# Nanobody variants against ubiquitin-like protein ATG12B

Target, ubiquitin-like protein ATG12B from Streptophyta (possibly one domain of it): MATESPNSVQKIVVHLRATGGAPILKQSKFKVSGSDKFANVIDFLRRQLHSDSLFVYVNSAFSPNPDESVIDLYNNFGFDGKLVVNYACSMAWG

Starting nanobody, numbered sequentially along the chain shown: DVQLQASGGGSVQAGGSLRLSCVASQNLDSFSGTGWYRQVPGSQRERVALIYKGRTFYAGSVEGRFTISRDNAKNSIYLQMNNLKPEDSAVYYCRAVRLGPYWGQGTQVTVSS

Predicted starting complex, target first:
């Protein structure tokens, strides 16, 4: 086999994208270990936003479980070394 | 080592149906995600359908026409393609993810008007 365990310890660039009028972060991209839990991304956003509520999702409307690994999310929903993570501070559901 | 064998491609008139099959060499529950991608010459592969930990996701262009499913007893992933359109013509690849991605070989789908 040419590859045995691709991307198992790879660093993933998480690209945070503001939606629903949420504040645009000064630092919108950061690296995490693929073995990190999605909870680490959520915690980073909470620290930056100081908001009463925070909604974090990929692929338009899917909110991953906090204990999902970042590498797994990247390999299913990411591209070009990057996982786009959308966030909003309020649900504007009409 | 993970092997994926795709089949079921072919030629069909617009409005027709095809069913793609992909047999995995390992139990489907060992993958966090299983799905189908397609590629037209000169373009990147695009995700068509995905089952990720029991949830399904479709590209907007195929939603309502395509259905992804699994049969764990046969280690098989299926894509039922209904109401096919010429723009659905592409090479279709099945894909399974366990930490990293694994790809099947392509199967050609050609839809004539």
């Amino acid at each position: 086999m040419a590859t045995e365990s691709p991307n198992s310890v790879q660093k993933i660039v998480v690209h945070l994208r503001a939606t629903g009028g949420a504040p645009i972060l000064k630092q919108s991209k950061f690296k995490v270990s693929g073995s990190d839990k999605f909870a680490n991304v959520i915690d980073f956003l909470r620290r930056q936003l100081h908001s009463d509520s925070l909604f974090v999702y990929v692929n338009s409307a899917f909110s991953p479980n906090p204990d999902e690994s970042v590498i797994d999310l990247y390999n299913n929903f990411g591209f070009d070394g990057k996982l786009v993570v959308n966030y909003a501070c309020s649900m504007a559901w009409g | 080592d993970v092997q994926l064998q795709a089949s079921g491609g072919g030629s069909v008139q617009a409005g027709g149906s095809l069913r793609l099959s992909c047999v995995a060499s390992q139990n489907l529950d060992s993958f966090s995600g299983t799905g189908w991608y397609r590629q037209v010459p000169g373009s990147q592969r695009e995700r068509v359908a995905l089952i990720y930990k029991g949830r399904t996701f479709y590209a907007g262009s195929v939603e309502g026409r395509f259905t992804i499913s699994r049969d764990n007893a046969k280690n098989s992933i299926y894509l039922q393609m209904n109401n096919l359109k010429p723009e659905d013509s592409a090479v279709y690849y099945c894909r399974a993810v366990r930490l990293g991605p694994y790809w099947g070989q392509g199967t050609q789908v050609t839809v004539s008007s």

All structures and rankings on this page are computed predictions, not measurements.

## K53 and the acidic residues E68 and D72

The first variant is K53N. K53 sits in CDR2 of the nanobody, where its positive charge forms salt bridges with two acidic target residues, E68 in a loop and D72 in a helix. Asparagine is shorter and uncharged.

The variant ranks about the same, so the starting design stays the reference. N53 keeps only a marginal contact with E68. Losing two salt bridges would normally look costly, and the contacts do not explain why the predicted effect is neutral here.

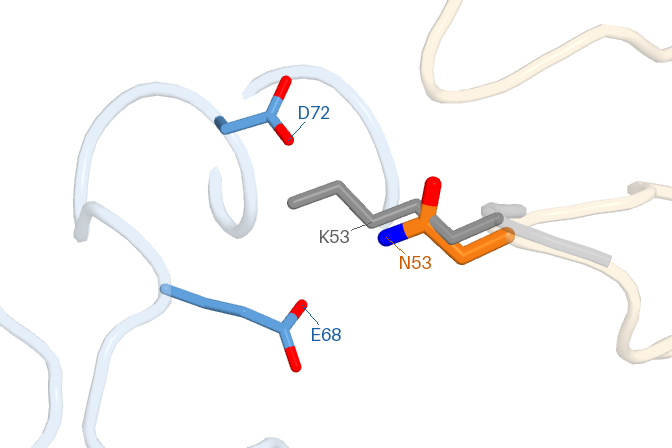
Close-up of K53N with target residues E68 and D72; the old side chain is gray, the new one orange and the target's residues blue. Throughout, dashed lines are the polar contacts of just the one model drawn; only those that persist from model to model count as bonds in the text.

## CDR2 over F62 and F77

The next variant combines G33D+Y52R+F57I. In the reference, G33 in CDR1 makes slight contact with the target's N76. Y52, in CDR2, lies against F62, E68, L73, N76 and F77 and hydrogen-bonds to E68. F57, also in CDR2, rests on F62 and F77.

The predicted effect is strongly negative, and the reference is unchanged. The model gives no trustworthy placement for this variant, so there are no new contacts to read. One plausible factor is that Y52R puts a charged, non-aromatic side chain where a ring had covered F62, L73 and F77. The three substitutions come together, though, and their shares cannot be separated.

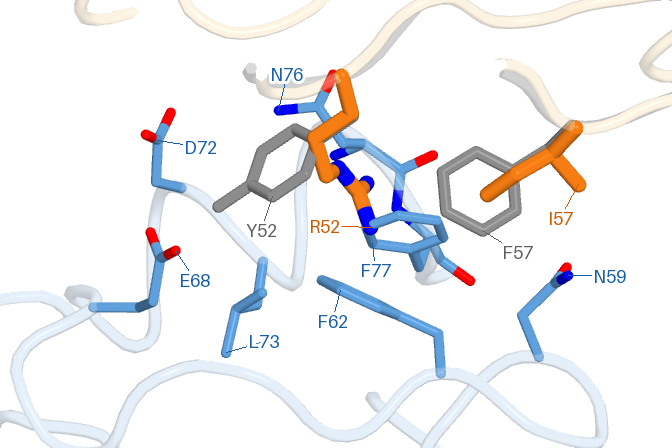
Close-up of Y52R and F57I, laid onto the earlier design's pose, with target residues N59, F62, E68, D72, L73, N76 and F77.

F57D changes one position only. The phenylalanine it replaces touches the target's two aromatic residues, F62 and F77, and aspartate exchanges that greasy ring for a small negative charge.

This variant ranks better and becomes the reference. D57 hydrogen-bonds to N59, a polar loop residue of the target, and lies against N59 and F77. Nearby, R55 gains a hydrogen bond to the backbone of S63 and the backbone of G33 gains one to N76, while S32 loses its bond to D72. R47 gives up its hydrogen bonds to N59 and the backbone of N76, and rests against N59 instead. The likely reason for the gain is that a polar acid suits N59 better than a phenylalanine does.

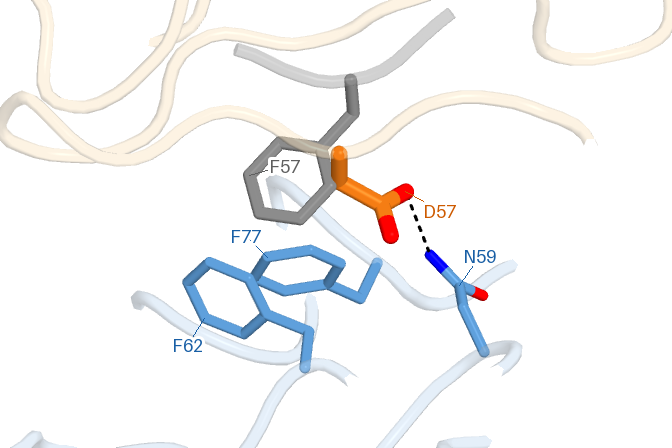
Close-up of F57D with target residues N59, F62 and F77.

## K53 beside D57

K53N now returns in the new reference, which carries D57. K53 again forms salt bridges with E68 and D72, and it also lies against E68.

This time the variant ranks far worse, and the reference keeps its lysine. The modelled pose shifts, leaving N53 with only light contact to S63 and N65, away from the acidic pair. S32 picks up a hydrogen bond to E68 and R47 one to the backbone of N76, but R55 loses its bond to the backbone of S63. Losing the charge pairing probably contributes. Since the same substitution was neutral in the starting design, its cost seems to depend on the surrounding interface.

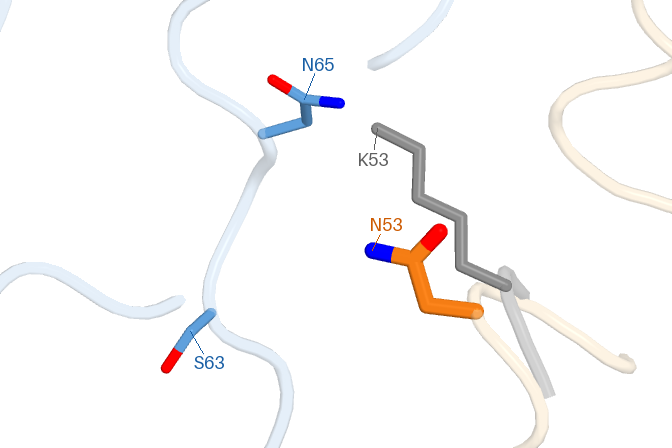
Close-up of K53N, with the old binder laid onto the new pose, and target residues S63 and N65.

## The CDR2 edge: T56 and R55

T56A trims a small CDR2 side chain. T56 makes only slight contact with the target's F62, and alanine removes its hydroxyl.

The ranking is about the same, and the reference stays as it is. A56 grazes F62 much as threonine did. With so little contact before or after, there is probably little to gain or lose.

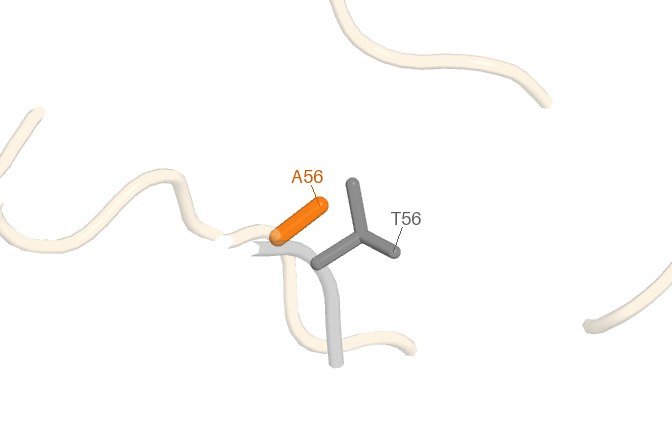
Close-up of T56A, where no target residue is close enough to be drawn.

R55W affects a residue with more to do. R55 lies against F62 and its side chain hydrogen-bonds to the backbone of S63, in the same target loop. Tryptophan is large and aromatic but has no positive charge.

The variant ranks worse and is not carried forward. W55 covers more of the target, reaching N59, A61, F62 and F77, and both S32 and Y52 gain hydrogen bonds to D72. The arginine's bond to S63 is gone, however, and that lost polar contact may outweigh the added aromatic surface.

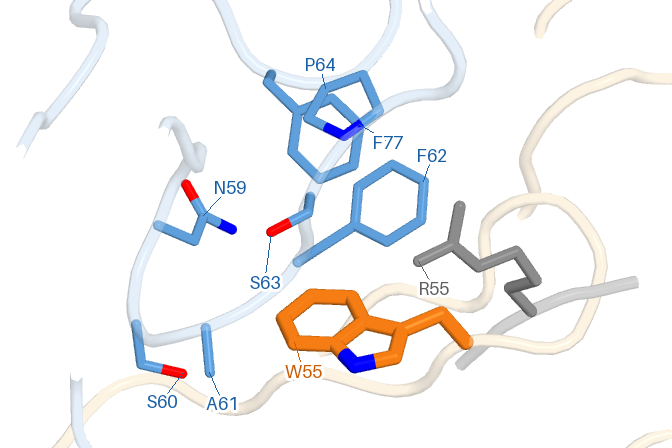
Close-up of R55W with target residues N59, S60, A61, F62, S63, P64 and F77.

## CDR1 and position 52

The next variant is S32N+T34H+Y52F. S32, in CDR1, hydrogen-bonds to N76, while T34 has no steady contact with the target. Y52 lies against F62, E68, D72, L73, N76 and F77 and hydrogen-bonds to E68. Y52F keeps the ring and drops the hydroxyl.

The predicted effect is positive, and the triple variant becomes the reference. N32 hydrogen-bonds to both D72 and N76, H34 makes slight contact with N76, and F52 covers the same residues as the tyrosine without the bond to E68. N32's extra polar contact is a plausible contributor, but this comparison alone cannot divide the gain among the three.

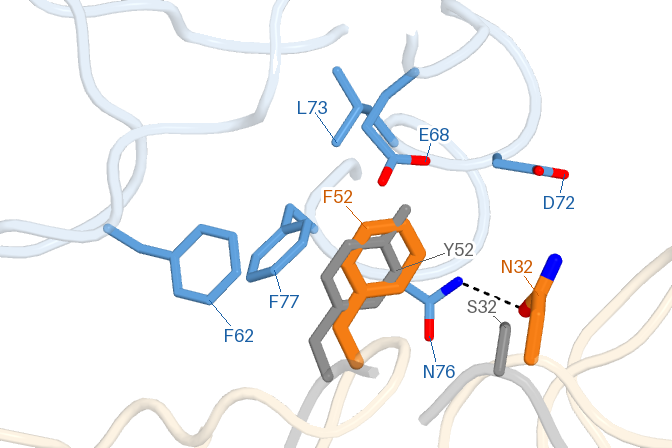
Close-up of Y52F and S32N with target residues F62, E68, D72, L73, N76 and F77.

N32T+F52K+Y102K changes two of those positions again and adds one in CDR3. N32 bonds to D72 and N76, F52 spans the F62 to F77 surface, and Y102 has no steady target contact.

This one ranks far worse, leaving the reference in place. The model does not settle on a reliable pose. Lysine could in principle attract the acidic E68 and D72, but it cannot supply the aromatic surface that F52 offers to F62, L73 and F77. That may be part of the loss, though the three changes are not separated.

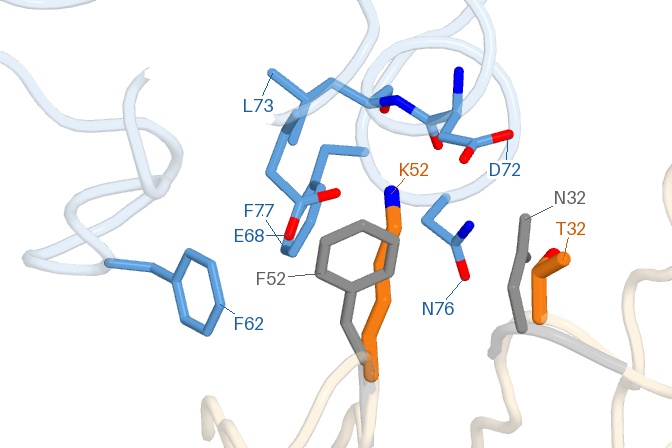
Close-up of F52K and N32T, laid onto the earlier design's pose, with target residues F62, E68, D72, L73, N76 and F77.

N32S+F52Y+D57F puts the starting residues back at three positions. In the reference, N32 bonds to D72 and N76, F52 covers the mixed greasy and acidic surface, and D57 bonds to N59 while touching F62 and F77.

The predicted effect is strongly negative, so the reference stands. S32 still bonds to D72 and N76, and Y52 hydrogen-bonds to both E68 and D72. F57 touches F62 and F77 but no longer meets N59, and R55 loses its bond to the backbone of S63. The lost polar contact at N59 is a likely contributor, in keeping with the earlier F57D result.

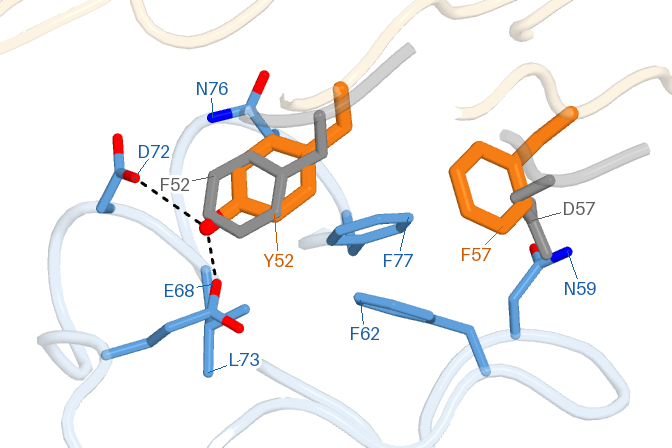
Close-up of F52Y and D57F with target residues N59, F62, E68, D72, L73, N76 and F77.

N32S+F52Y is the same variant with D57 left in place. The two residues being replaced have the contacts just described.

It ranks worse, though not by the large margin seen when D57F is included, which suggests that D57F adds a cost of its own. The reference does not change. S32 bonds to N76 but not D72, while Y52 keeps the packing and adds a hydrogen bond to E68. The lost bond to D72 may matter, but the pair does not show which substitution is responsible.

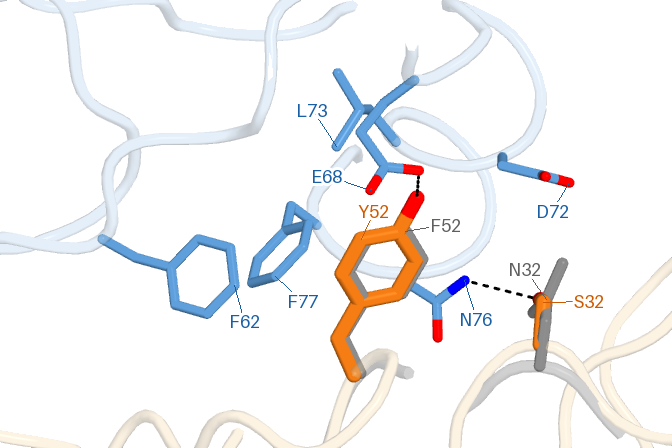
Close-up of F52Y and N32S with target residues F62, E68, D72, L73, N76 and F77.

F52Y alone isolates the ring's hydroxyl. F52 lies against F62, E68, D72, L73, N76 and F77.

The single substitution ranks worse, and phenylalanine stays in the reference. Y52 touches the same residues and gains a hydrogen bond to E68, so the contact list by itself would suggest the opposite result. One possible reason is that placing a polar hydroxyl in a largely greasy setting costs more than the new bond returns.

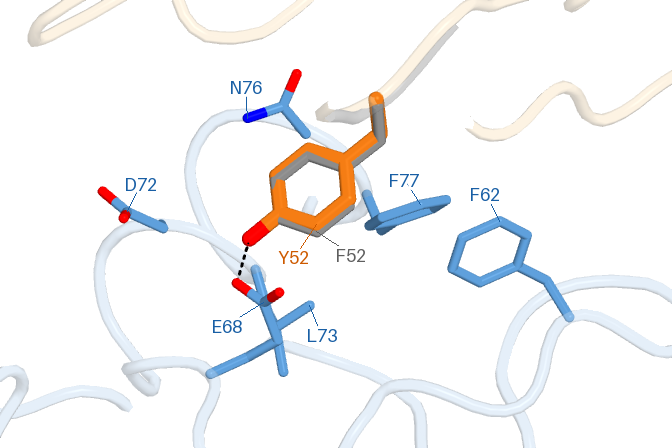
Close-up of F52Y with target residues F62, E68, D72, L73, N76 and F77.

H34R+F52I+L99Q touches CDR1, CDR2 and CDR3 together. H34 only grazes N76, F52 has the broad contact described above, and L99 hydrogen-bonds to N75 through its own backbone.

The variant ranks far worse and is dropped, again without a dependable modelled pose. Isoleucine is greasy but not aromatic, so it may cover F62 and F77 less well than phenylalanine. The other two substitutions could also contribute.

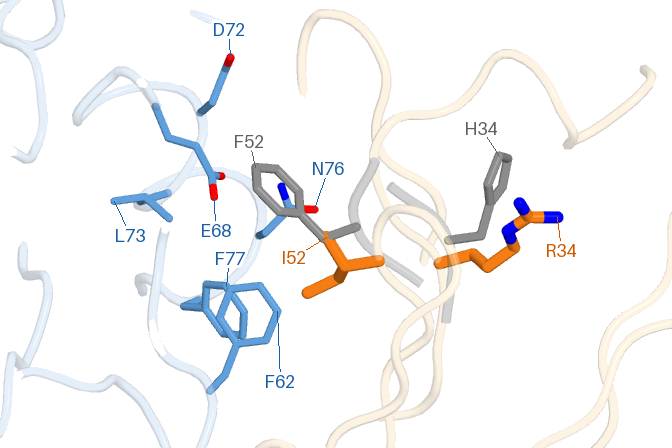
Close-up of F52I and H34R with target residues F62, E68, D72, L73, N76 and F77.

## CDR3 along N75 and N76

L50I+L99N pairs a subtle change in CDR2 with a polar one in CDR3. L50 rests on F77, and L99's backbone hydrogen-bonds to N75.

The predicted effect is positive, and the pair enters the reference. I50 still rests on F77, while N99 has only slight contact with N75 in this model. These contacts do not explain the gain, nor do they show which substitution brings it.

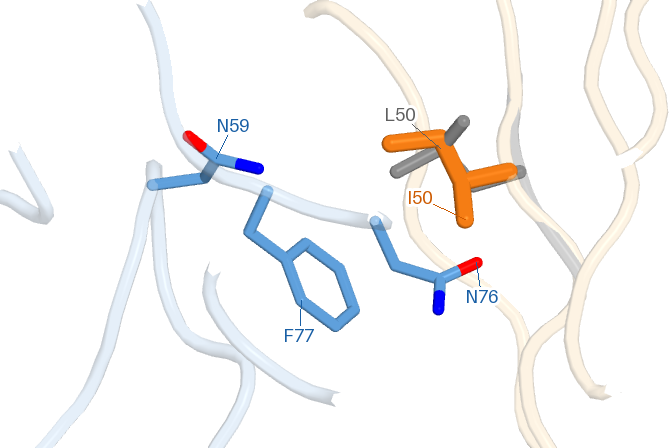
Close-up of L50I with target residues N59, N76 and F77.

D29S+R95K+G100R alters the binder's charge. D29, in CDR1, has no steady target contact. In CDR3, R95's side chain hydrogen-bonds to the backbones of N75 and N76, and G100 makes slight contact with N75.

The combination ranks better and becomes the reference. K95 keeps the bond to the backbone of N75 but not the one to N76, R100 still only grazes N75, and P101 now lies against N75. K53 loses its salt bridge with D72, and R55 a hydrogen bond to N65. Overall the binder sheds a negative charge and gains a positive one, which may suit the acidic E68 and D72, though none of the three is tested alone.

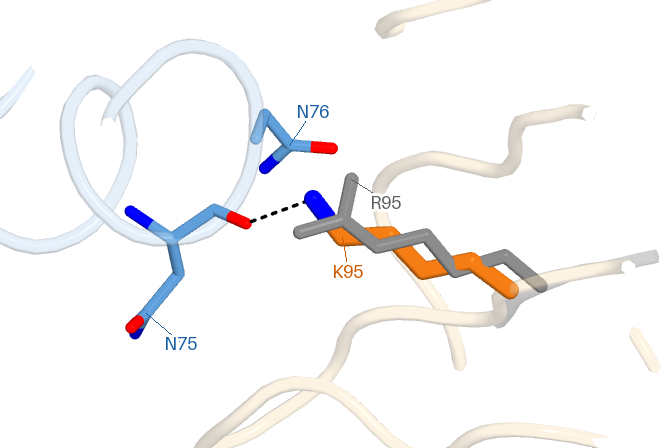
Close-up of R95K with target residues N75 and N76.

## Position 52 and its neighbors

F52L+T56V+R100L makes three positions aliphatic. F52 lies against F62, E68, L73, N76 and F77, while T56 and R100 have only slight contacts, with F62 and N75 respectively.

The predicted effect is strongly negative, the pose is unreliable, and the reference is kept. Leucine, like isoleucine before it, lacks the flat aromatic surface of phenylalanine, which is a plausible part of the loss. The changes at 56 and 100 remain untested on their own.

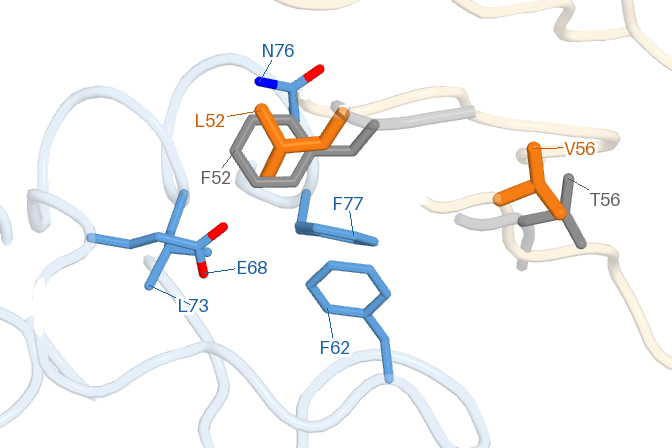
Close-up of F52L and T56V with target residues F62, E68, L73, N76 and F77.

I50L+F52R restores the starting leucine at position 50 and places a positive charge at 52. I50 rests on F77, and F52 has the same contacts as in the previous variant.

It ranks far worse, and no trustworthy pose emerges. F52R is the likelier cause, since it replaces a broad aromatic contact with a charged chain, whereas leucine at 50 was present in earlier, well-modelled designs. The pair does not prove that division.

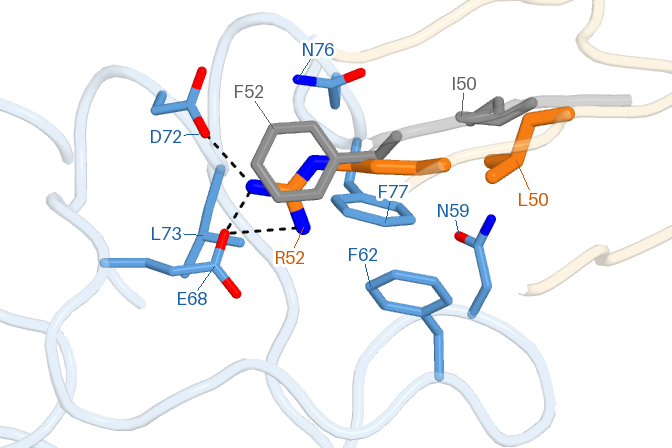
Close-up of F52R and I50L with target residues N59, F62, E68, D72, L73, N76 and F77.

The best design overall is therefore the D29S+R95K+G100R variant, which also carries S32N, T34H, L50I, Y52F, F57D and L99N. It is predicted to rank far better than the starting nanobody.

Final nanobody: DVQLQASGGGSVQAGGSLRLSCVASQNLSSFNGHGWYRQVPGSQRERVAIIFKGRTDYAGSVEGRFTISRDNAKNSIYLQMNNLKPEDSAVYYCKAVRNRPYWGQGTQVTVSS

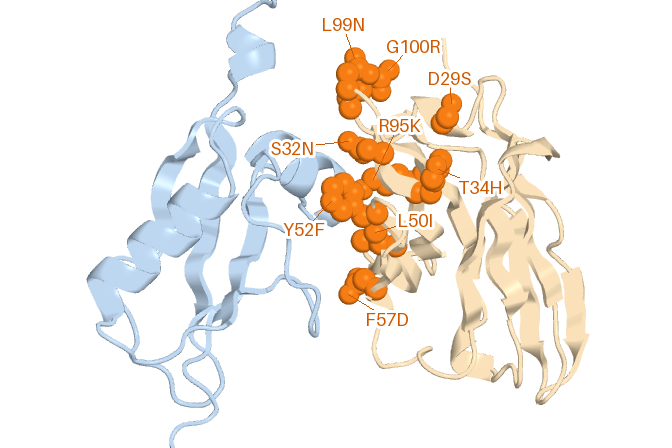
The whole final complex, with the target pale blue, the binder pale orange and the side chains that differ from the start shown as orange spheres.

## What this target wants from a binder

The predictions favor a flat, greasy ring at position 52, facing F62, L73 and F77. Phenylalanine outranks tyrosine in a direct comparison. Arginine, lysine, isoleucine and leucine all appear in variants that rank far worse, though always alongside other changes.

Around that ring, the predictions favor polar and charged partners. D57 suits N59 better than phenylalanine does. K53 answers the acidic E68, and its value shows clearly only once D57 is present. R55, which reaches F62 and the backbone of S63, outranks tryptophan.

Elsewhere the evidence is softer. N32 can bond to D72 and N76, and a basic residue at 95 can hold the backbone of N75, but neither is tested alone. Either leucine or isoleucine at 50 can rest on F77. V97 also lies against N75 and N76 and is never varied. Position 56 tolerates alanine.

What the predictions advise against is losing the ring at 52, putting an aromatic residue at 57, or trading R55's polar contact for bulk. They also caution against judging by contact lists alone: F52Y gains a hydrogen bond and still ranks worse.